Engineer: The target is the flagellar secretion chaperone FliS, and its largely helical site mixes hydrophobic side chains with charges of both signs. How does an antibody Fv cover such a surface when burying charge is costly?

The target sequence: MFTTTLQPIEQYRQVGTATAVSQADPHRLVSLLFDGAIAAVLQARHAVLTGDIATKAAMVSKAMRIIDEGLKASLESRGDPALEENLRSLYEHMVSRLFIANLHNSEVPLTEVARLLGDLRSAWAQIAPKQEAAHADLHA

The starting Fv: VH: QVQLVQSGAEVKKPGASVKVSCKAFGYTFTEYFTHWVRQAPGQGLEWVGWILPLIDLTNYAQKFQGRVTMTRDTSISTAYMELSRLRSDDTAVYYCARSPDEDDPFDIWGQGTMVTVSS VL: DIQMTQSPSSVSASVGDRVTIACRASESIGNNLNWYQQRPGKAPQLLIVAASNLQSGVPSRFSGSGSGTDFTLTINSLQPEDFATYYCQQYDLYQYTFGGGTKLEIK

Predicted complex (target, then binder):
Amino acid sequence: MFTTTLQPIEQYRQVGTATAVSQADPHRLVSLLFDGAIAAVLQARHAVLTGDIATKAAMVSKAMRIIDEGLKASLESRGDPALEENLRSLYEHMVSRLFIANLHNSEVPLTEVARLLGDLRSAWAQIAPKQEAAHADLHA
Amino acid sequence: QVQLVQSGAEVKKPGASVKVSCKAFGYTFTEYFTHWVRQAPGQGLEWVGWILPLIDLTNYAQKFQGRVTMTRDTSISTAYMELSRLRSDDTAVYYCARSPDEDDPFDIWGQGTMVTVSS
Amino acid sequence: DIQMTQSPSSVSASVGDRVTIACRASESIGNNLNWYQQRPGKAPQLLIVAASNLQSGVPSRFSGSGSGTDFTLTINSLQPEDFATYYCQQYDLYQYTFGGGTKLEIK
Repeated sequence: MFTTTLQPIEQYRQVGTATAVSQADPHRLVSLLFDGAIAAVLQARHAVLTGDIATKAAMVSKAMRIIDEGLKASLESRGDPALEENLRSLYEHMVSRLFIANLHNSEVPLTEVARLLGDLRSAWAQIAPKQEAAHADLHA
Repeated sequence: QVQLVQSGAEVKKPGASVKVSCKAFGYTFTEYFTHWVRQAPGQGLEWVGWILPLIDLTNYAQKFQGRVTMTRDTSISTAYMELSRLRSDDTAVYYCARSPDEDDPFDIWGQGTMVTVSS
Repeated sequence: DIQMTQSPSSVSASVGDRVTIACRASESIGNNLNWYQQRPGKAPQLLIVAASNLQSGVPSRFSGSGSGTDFTLTINSLQPEDFATYYCQQYDLYQYTFGGGTKLEIK
């Protein structure tokens, strides 16, 4: 339930802006957090493989923040408290693996976390399928 | 009308930094990705990175990690790219562009900002 | 890293000619390839999305094809305004890569 994170959204509802106030779809916000975390993990992996310790540390920290402060904090389930707890545990596992990757300067946990995030992103997209109906007619 | 308007040309010395601005008009700035792409004289296009202003999320091309910082001011619908420790091969036109999602092509481009790095 | 190779680097042609420009990826990228046109002194403009889908407002003389590693942009019956540089662009693993460009010049 993203309604408990309304402060950033309320900030974007500034009265008197030159354009109509728009509010990001909560489902899209989670999709963007997945994308940001995956991008950061892949950048950290590249930095490990090229010996760039400073970039690796920065990207691991960025990924951990997105997972802990974005994905985990926004976690809510209406139909299955056990599912919510399983996802929370999985996010905590990912943060632990990122910490290990940073500590040991190892790409293996980074590859693991990127795969897990990708799987979750795909599952998230299936819950709210893309609005592709108009484009499907163009391909027939 | 949808458009991106960039700051004016810059002349810098090696070792300095440059900050280019990109102001969005006619769309909800915070919900689109803003990309930066550069083009050295007579050369091709090179992607520098993107920012998603809504949540201050950034992703940089590997070549620019550690030298580029992308920021935004949502109150004036403006994105910024700052490139530090400039060298002569950073001389280029720097474009901003938008995409709806992180994997989409760039449908709207700014006019470009020439940055010249010379001693 | 995925390398994008455009060929030819330049081509001379006459108004009315048919021109084909190639873009090859070092690894399969599915159909995640876009095409841009850049006229001299101007910003690039989007032409083709996802290998084959024309952007709104692009003349039907432009077409794109290919998947996997080999892609082509075809311009049928060249017009004076088509003399420009053309770039392919791919997206993979949260990184964008442009091809080196193909300059189309008037013969």

Analyst: Comparing variants offers clues, though every structure and change in binding here is computed rather than measured. Each trial modifies the best design so far, the template. Numbering is sequential along each chain.

Engineer: The first trial combines heavy-chain T28D, E31S and L54S with light-chain Y96L. T28 grazes target S22, E31 has a backbone hydrogen bond with target R28, and Y96 lacks a steady contact. L54 rests against target Y12 and L29, with a backbone bond to Y12. Is this a better binder?

Analyst: No, it is predicted to be far poorer, with no reliable pose. Losing leucine's hydrophobic bulk may matter, but no replacement is isolated.

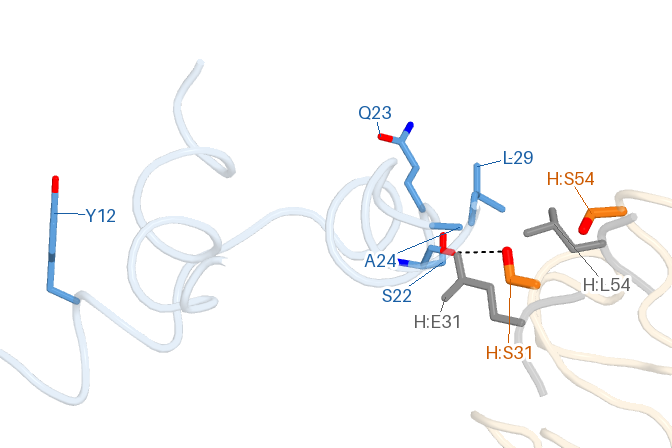
Heavy-chain E31S and L54S near target Y12, A24 and L29, with old side chains gray, new ones orange and target residues blue. Throughout, dashed lines are the polar contacts of just the one model drawn; the text counts only contacts that most of the models share.

Engineer: Heavy-chain L54Y and L57N replace that leucine and another CDR-H2 leucine, which lies against target G36. Is this an improvement?

Analyst: No, it is a large predicted step backward, with uncertain placement. Tyrosine may be too bulky, and asparagine too polar for the helix surface that glycine exposes.

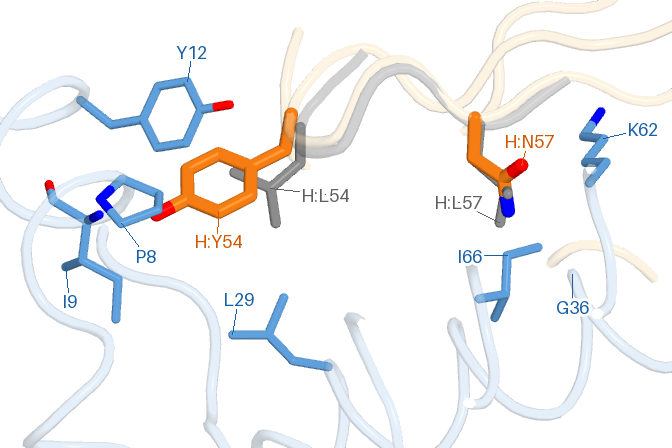
Heavy-chain L54Y and L57N overlaid on the template's pose, near target Y12, L29 and G36.

Engineer: Heavy-chain L52 sits against target L32, while light-chain Q95 has no regular partner. Explain what L52K with Q95D does.

Analyst: The pair is expected to impair binding severely. No dependable pose emerges, but lysine's charge plausibly suits a hydrophobic contact badly.

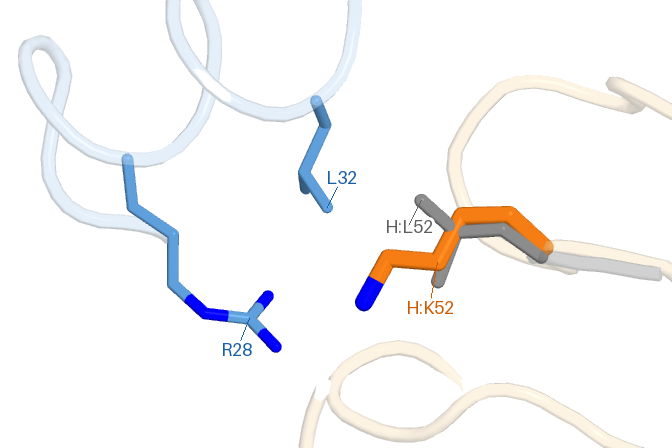
Heavy-chain L52K overlaid on the template's pose, near target R28 and L32.

Engineer: Heavy-chain T58 makes no lasting contact, whereas light-chain Y94, in CDR-L3, covers target I38, A39 and L42. Do T58W and Y94I make a better binder?

Analyst: No, a much poorer one in the prediction, with no settled pose. Isoleucine may not span the patch as a ring does.

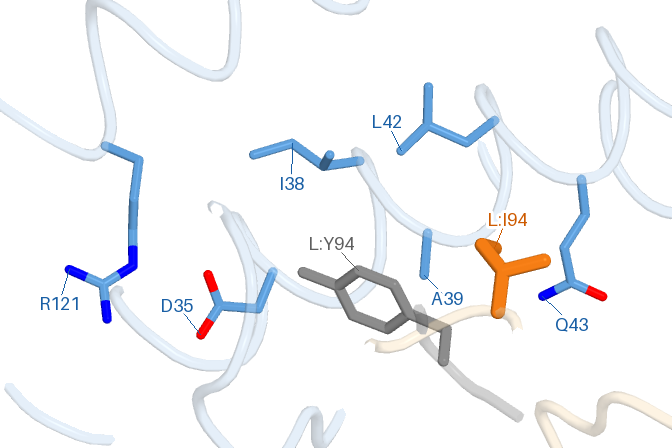
Light-chain Y94I near target I38, A39 and L42.

Engineer: Heavy-chain E31R reverses the charge of the CDR-H1 residue bonded to target R28, and light-chain Q95G alters a noncontacting position. An improvement?

Analyst: No, a major computed setback. The contacts are unresolved, though the two arginines might repel.

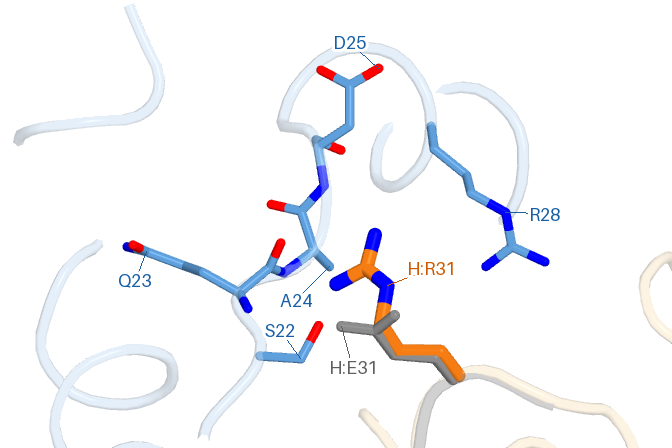
Heavy-chain E31R overlaid on the template's pose, near target A24 and R28.

Engineer: What happens with heavy-chain L54M, at the contact with target Y12 and L29, plus light-chain Y94M, at the patch around target I38?

Analyst: Predicted binding falls sharply, and the pose is uncertain. Methionine is hydrophobic but flexible, so shape probably matters at one or both sites.

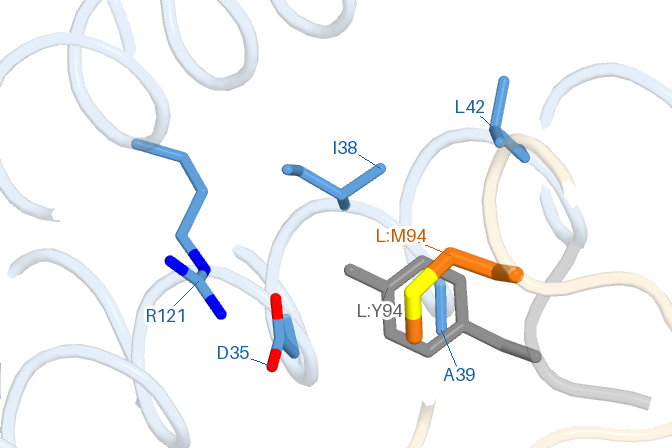
Light-chain Y94M near target D35, I38, A39 and L42.

Engineer: Heavy-chain E31D shortens the residue bonded to target R28, and light-chain L93K charges a position without a steady contact. Is that version better?

Analyst: No, it is modelled as far poorer, although position 31 stays acidic. Without a trustworthy pose, the contacts cannot explain why.

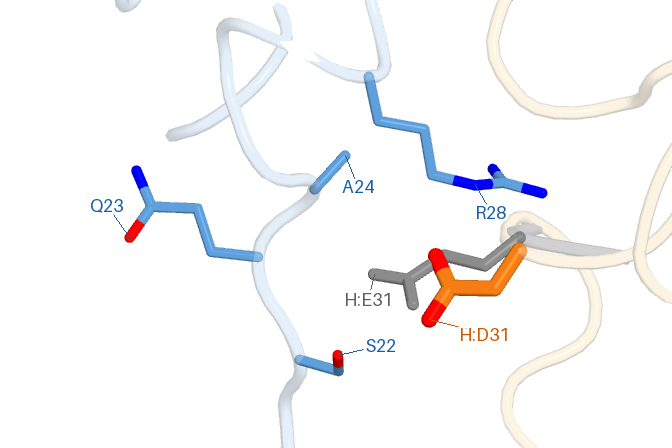
Heavy-chain E31D overlaid on the template's pose, near target A24 and R28.

Engineer: Take heavy-chain E31Q and I55P with light-chain N53G and Y94R. E31 bonds to target R28, I55 brushes target Y12, L32 and L33, N53 has no stable contact, and Y94 covers its hydrophobic patch. Does this improve on the template?

Analyst: No, it is a long step backward in predicted binding, with no clear pose. Proline could distort CDR-H2, and arginine could mismatch the patch.

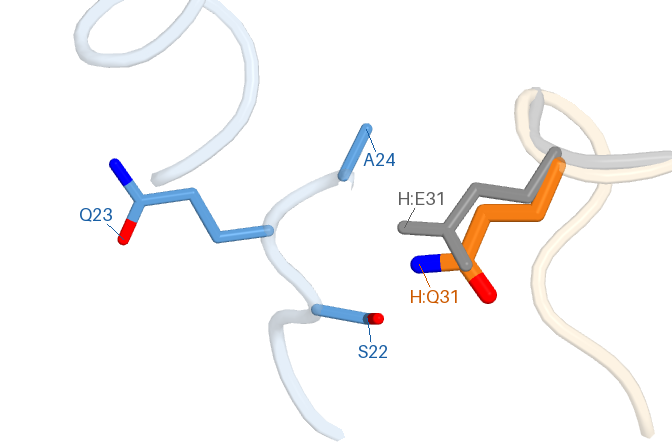
Heavy-chain E31Q overlaid on the template's pose, near target S22, Q23 and A24.

Engineer: Explain heavy-chain E31P, L52F, N59Q and D101G together. E31 bonds to target R28, L52 meets target L32, N59 skims target Q43, and D101, in CDR-H3, forms a salt bridge with R28.

Analyst: They greatly impair modelled binding and leave the pose undetermined. Removing two acids near R28 is one possible cause. The starting design remains the template.

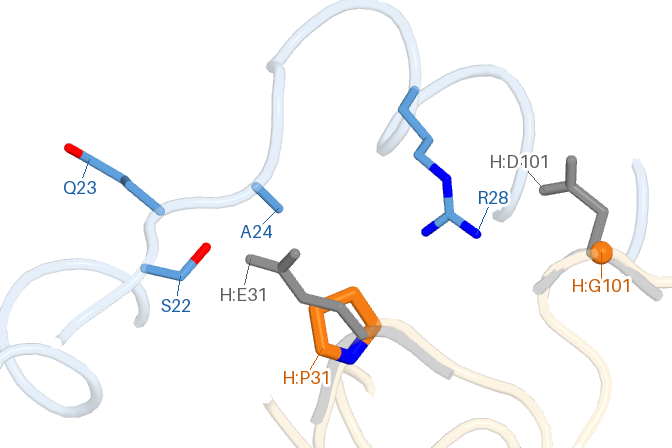
Heavy-chain E31P and D101G overlaid on the template's pose, near target A24 and R28.

Engineer: Consider heavy-chain T58Q, D101N and E102Y with light-chain Q55H. D101 pairs with target R28, E102 presses against the like-charged target D35, and T58 and Q55 lack steady contacts. Is this a better binder?

Analyst: Yes, it is predicted to be far better, and all four replacements enter the template. Y102 lies against D35, N101 hydrogen-bonds to R28, and Q58 gains a backbone bond with target Q43, while H55 stays unengaged. The pose shifts, and heavy-chain L54 loses its bond with target Y12. Relieving repulsion at D35 is a likely contributor, though it is not tested alone.

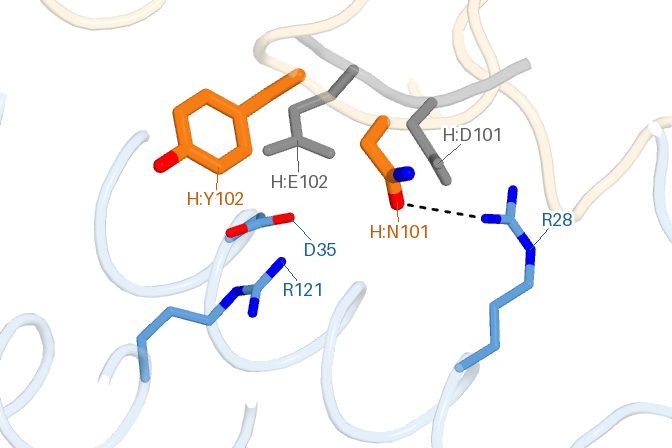
Heavy-chain D101N and E102Y near target R28, D35 and R121.

Engineer: Heavy-chain L54 now touches target L32, and light-chain Y94 covers target D35, I38, A39 and L42. Is L54W with Y94V an improvement?

Analyst: No, it is a large computed step backward, without a credible pose. Tryptophan may crowd its site, while valine may cover too little.

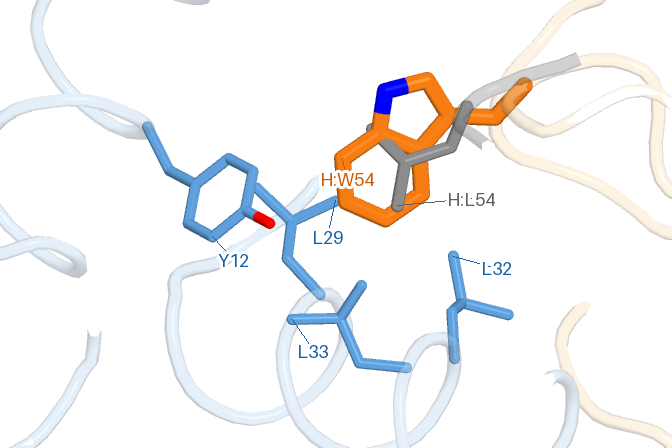
Heavy-chain L54W near target Y12, L29, L32 and L33.

Engineer: Heavy-chain P100 has a backbone bond with target R28, which N101 also hydrogen-bonds. What do P100A and N101D do?

Analyst: They enhance predicted binding, and both are carried forward. In a shifted pose, A100 keeps the backbone bond, D101 forms a salt bridge with target R121, and heavy-chain F33 reaches target D35. The bridge may outweigh D101's closeness to the acidic D35, and alanine may let the loop adjust.

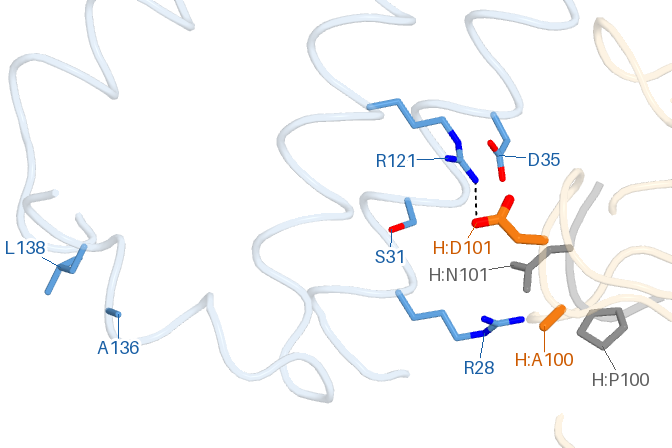
Heavy-chain P100A and N101D near target R28, D35 and R121.

Engineer: Heavy-chain I55 now rests on target G36 and I66, with a backbone bond to target K62, while heavy-chain D101 pairs with target R121. Do I55V and D101E give a better binder?

Analyst: Yes, it is expected to bind better and becomes the template. V55 retains K62 and I66, while E101 keeps the bridge and meets target S31. As the pose moves, heavy-chain F33 gains target L32, and heavy-chain L57 trades K62 for target A39 and A40. Heavy-chain Q62 and Y102 lose target H46 and R121, respectively. Glutamate's length may hold its charge clear of target D35, though valine could also contribute.

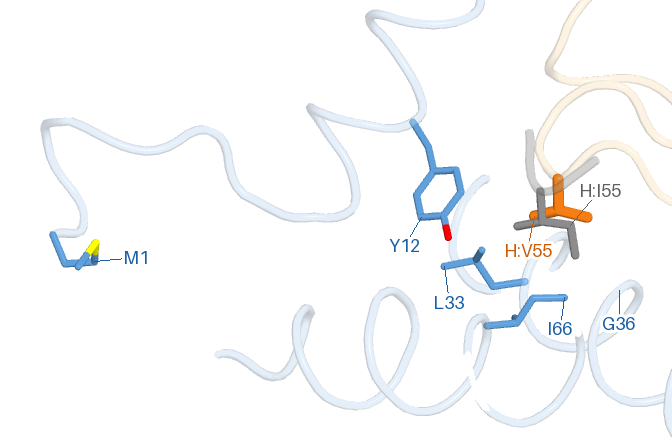
Heavy-chain I55V near target L33, G36 and I66.

Engineer: Heavy-chain Y32 only brushes target R28 and L32, while heavy-chain E101 contacts target S31 and R121. Is Y32Q with E101Q an improvement?

Analyst: No, it is a predicted step backward. Q32 grazes R28, and Q101 makes only faint contacts, without the salt bridge. The pose shifts, and although heavy-chain N59 gains target Q43, the losses include heavy-chain D103's bridge to R121. This arrangement probably benefits from an acid at 101, even though neutral asparagine appears in an earlier template.

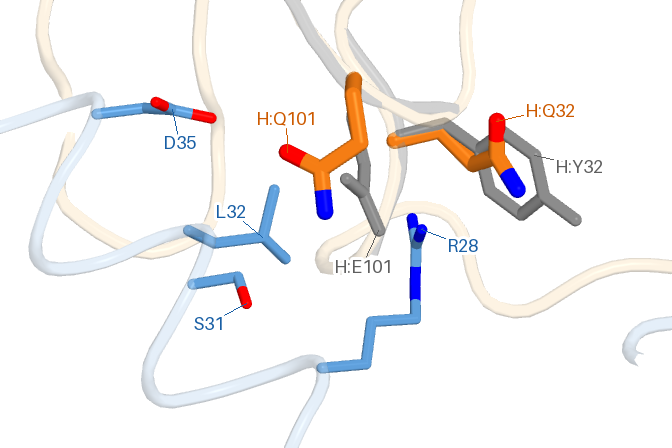
Heavy-chain Y32Q and E101Q near target R28, S31, L32 and D35, with the template overlaid on the new pose.

Engineer: Which design ranks highest overall?

Analyst: The one with heavy-chain I55V, T58Q, P100A, D101E and E102Y plus light-chain Q55H. Its modelled interface is confident, and its predicted binding is far better than the start's.

Its sequence: VH: QVQLVQSGAEVKKPGASVKVSCKAFGYTFTEYFTHWVRQAPGQGLEWVGWILPLVDLQNYAQKFQGRVTMTRDTSISTAYMELSRLRSDDTAVYYCARSAEYDDPFDIWGQGTMVTVSS VL: DIQMTQSPSSVSASVGDRVTIACRASESIGNNLNWYQQRPGKAPQLLIVAASNLHSGVPSRFSGSGSGTDFTLTINSLQPEDFATYYCQQYDLYQYTFGGGTKLEIK

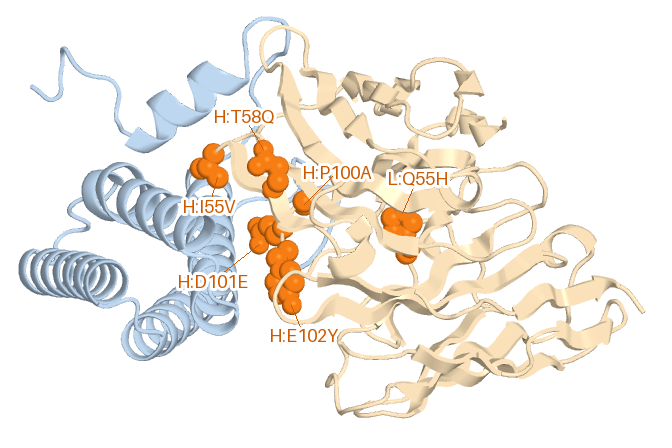
The final complex, with the target pale blue, the binder pale orange and side chains differing from the start as orange spheres.

Engineer: What does this target want from a binder?

Analyst: The predictions favor hydrophobic cover for the helical face: heavy-chain F33 and L54 on target L32, heavy-chain L57 on target G36, A39 and A40, and light-chain Y94 across target I38, A39 and L42, with a hydrogen bond to target D35. Around these, they favor acids at heavy-chain 101 and 103 for target R121, an uncharged tyrosine at heavy-chain 102 beside D35, and backbone bonds linking heavy-chain E31 and A100 with target R28.

They argue against pressing an acid onto D35. Every variant replacing heavy-chain E31, L52, L54 or L57, or light-chain Y94, also ranks far lower, so those residues are best kept, although each is replaced only alongside other changes.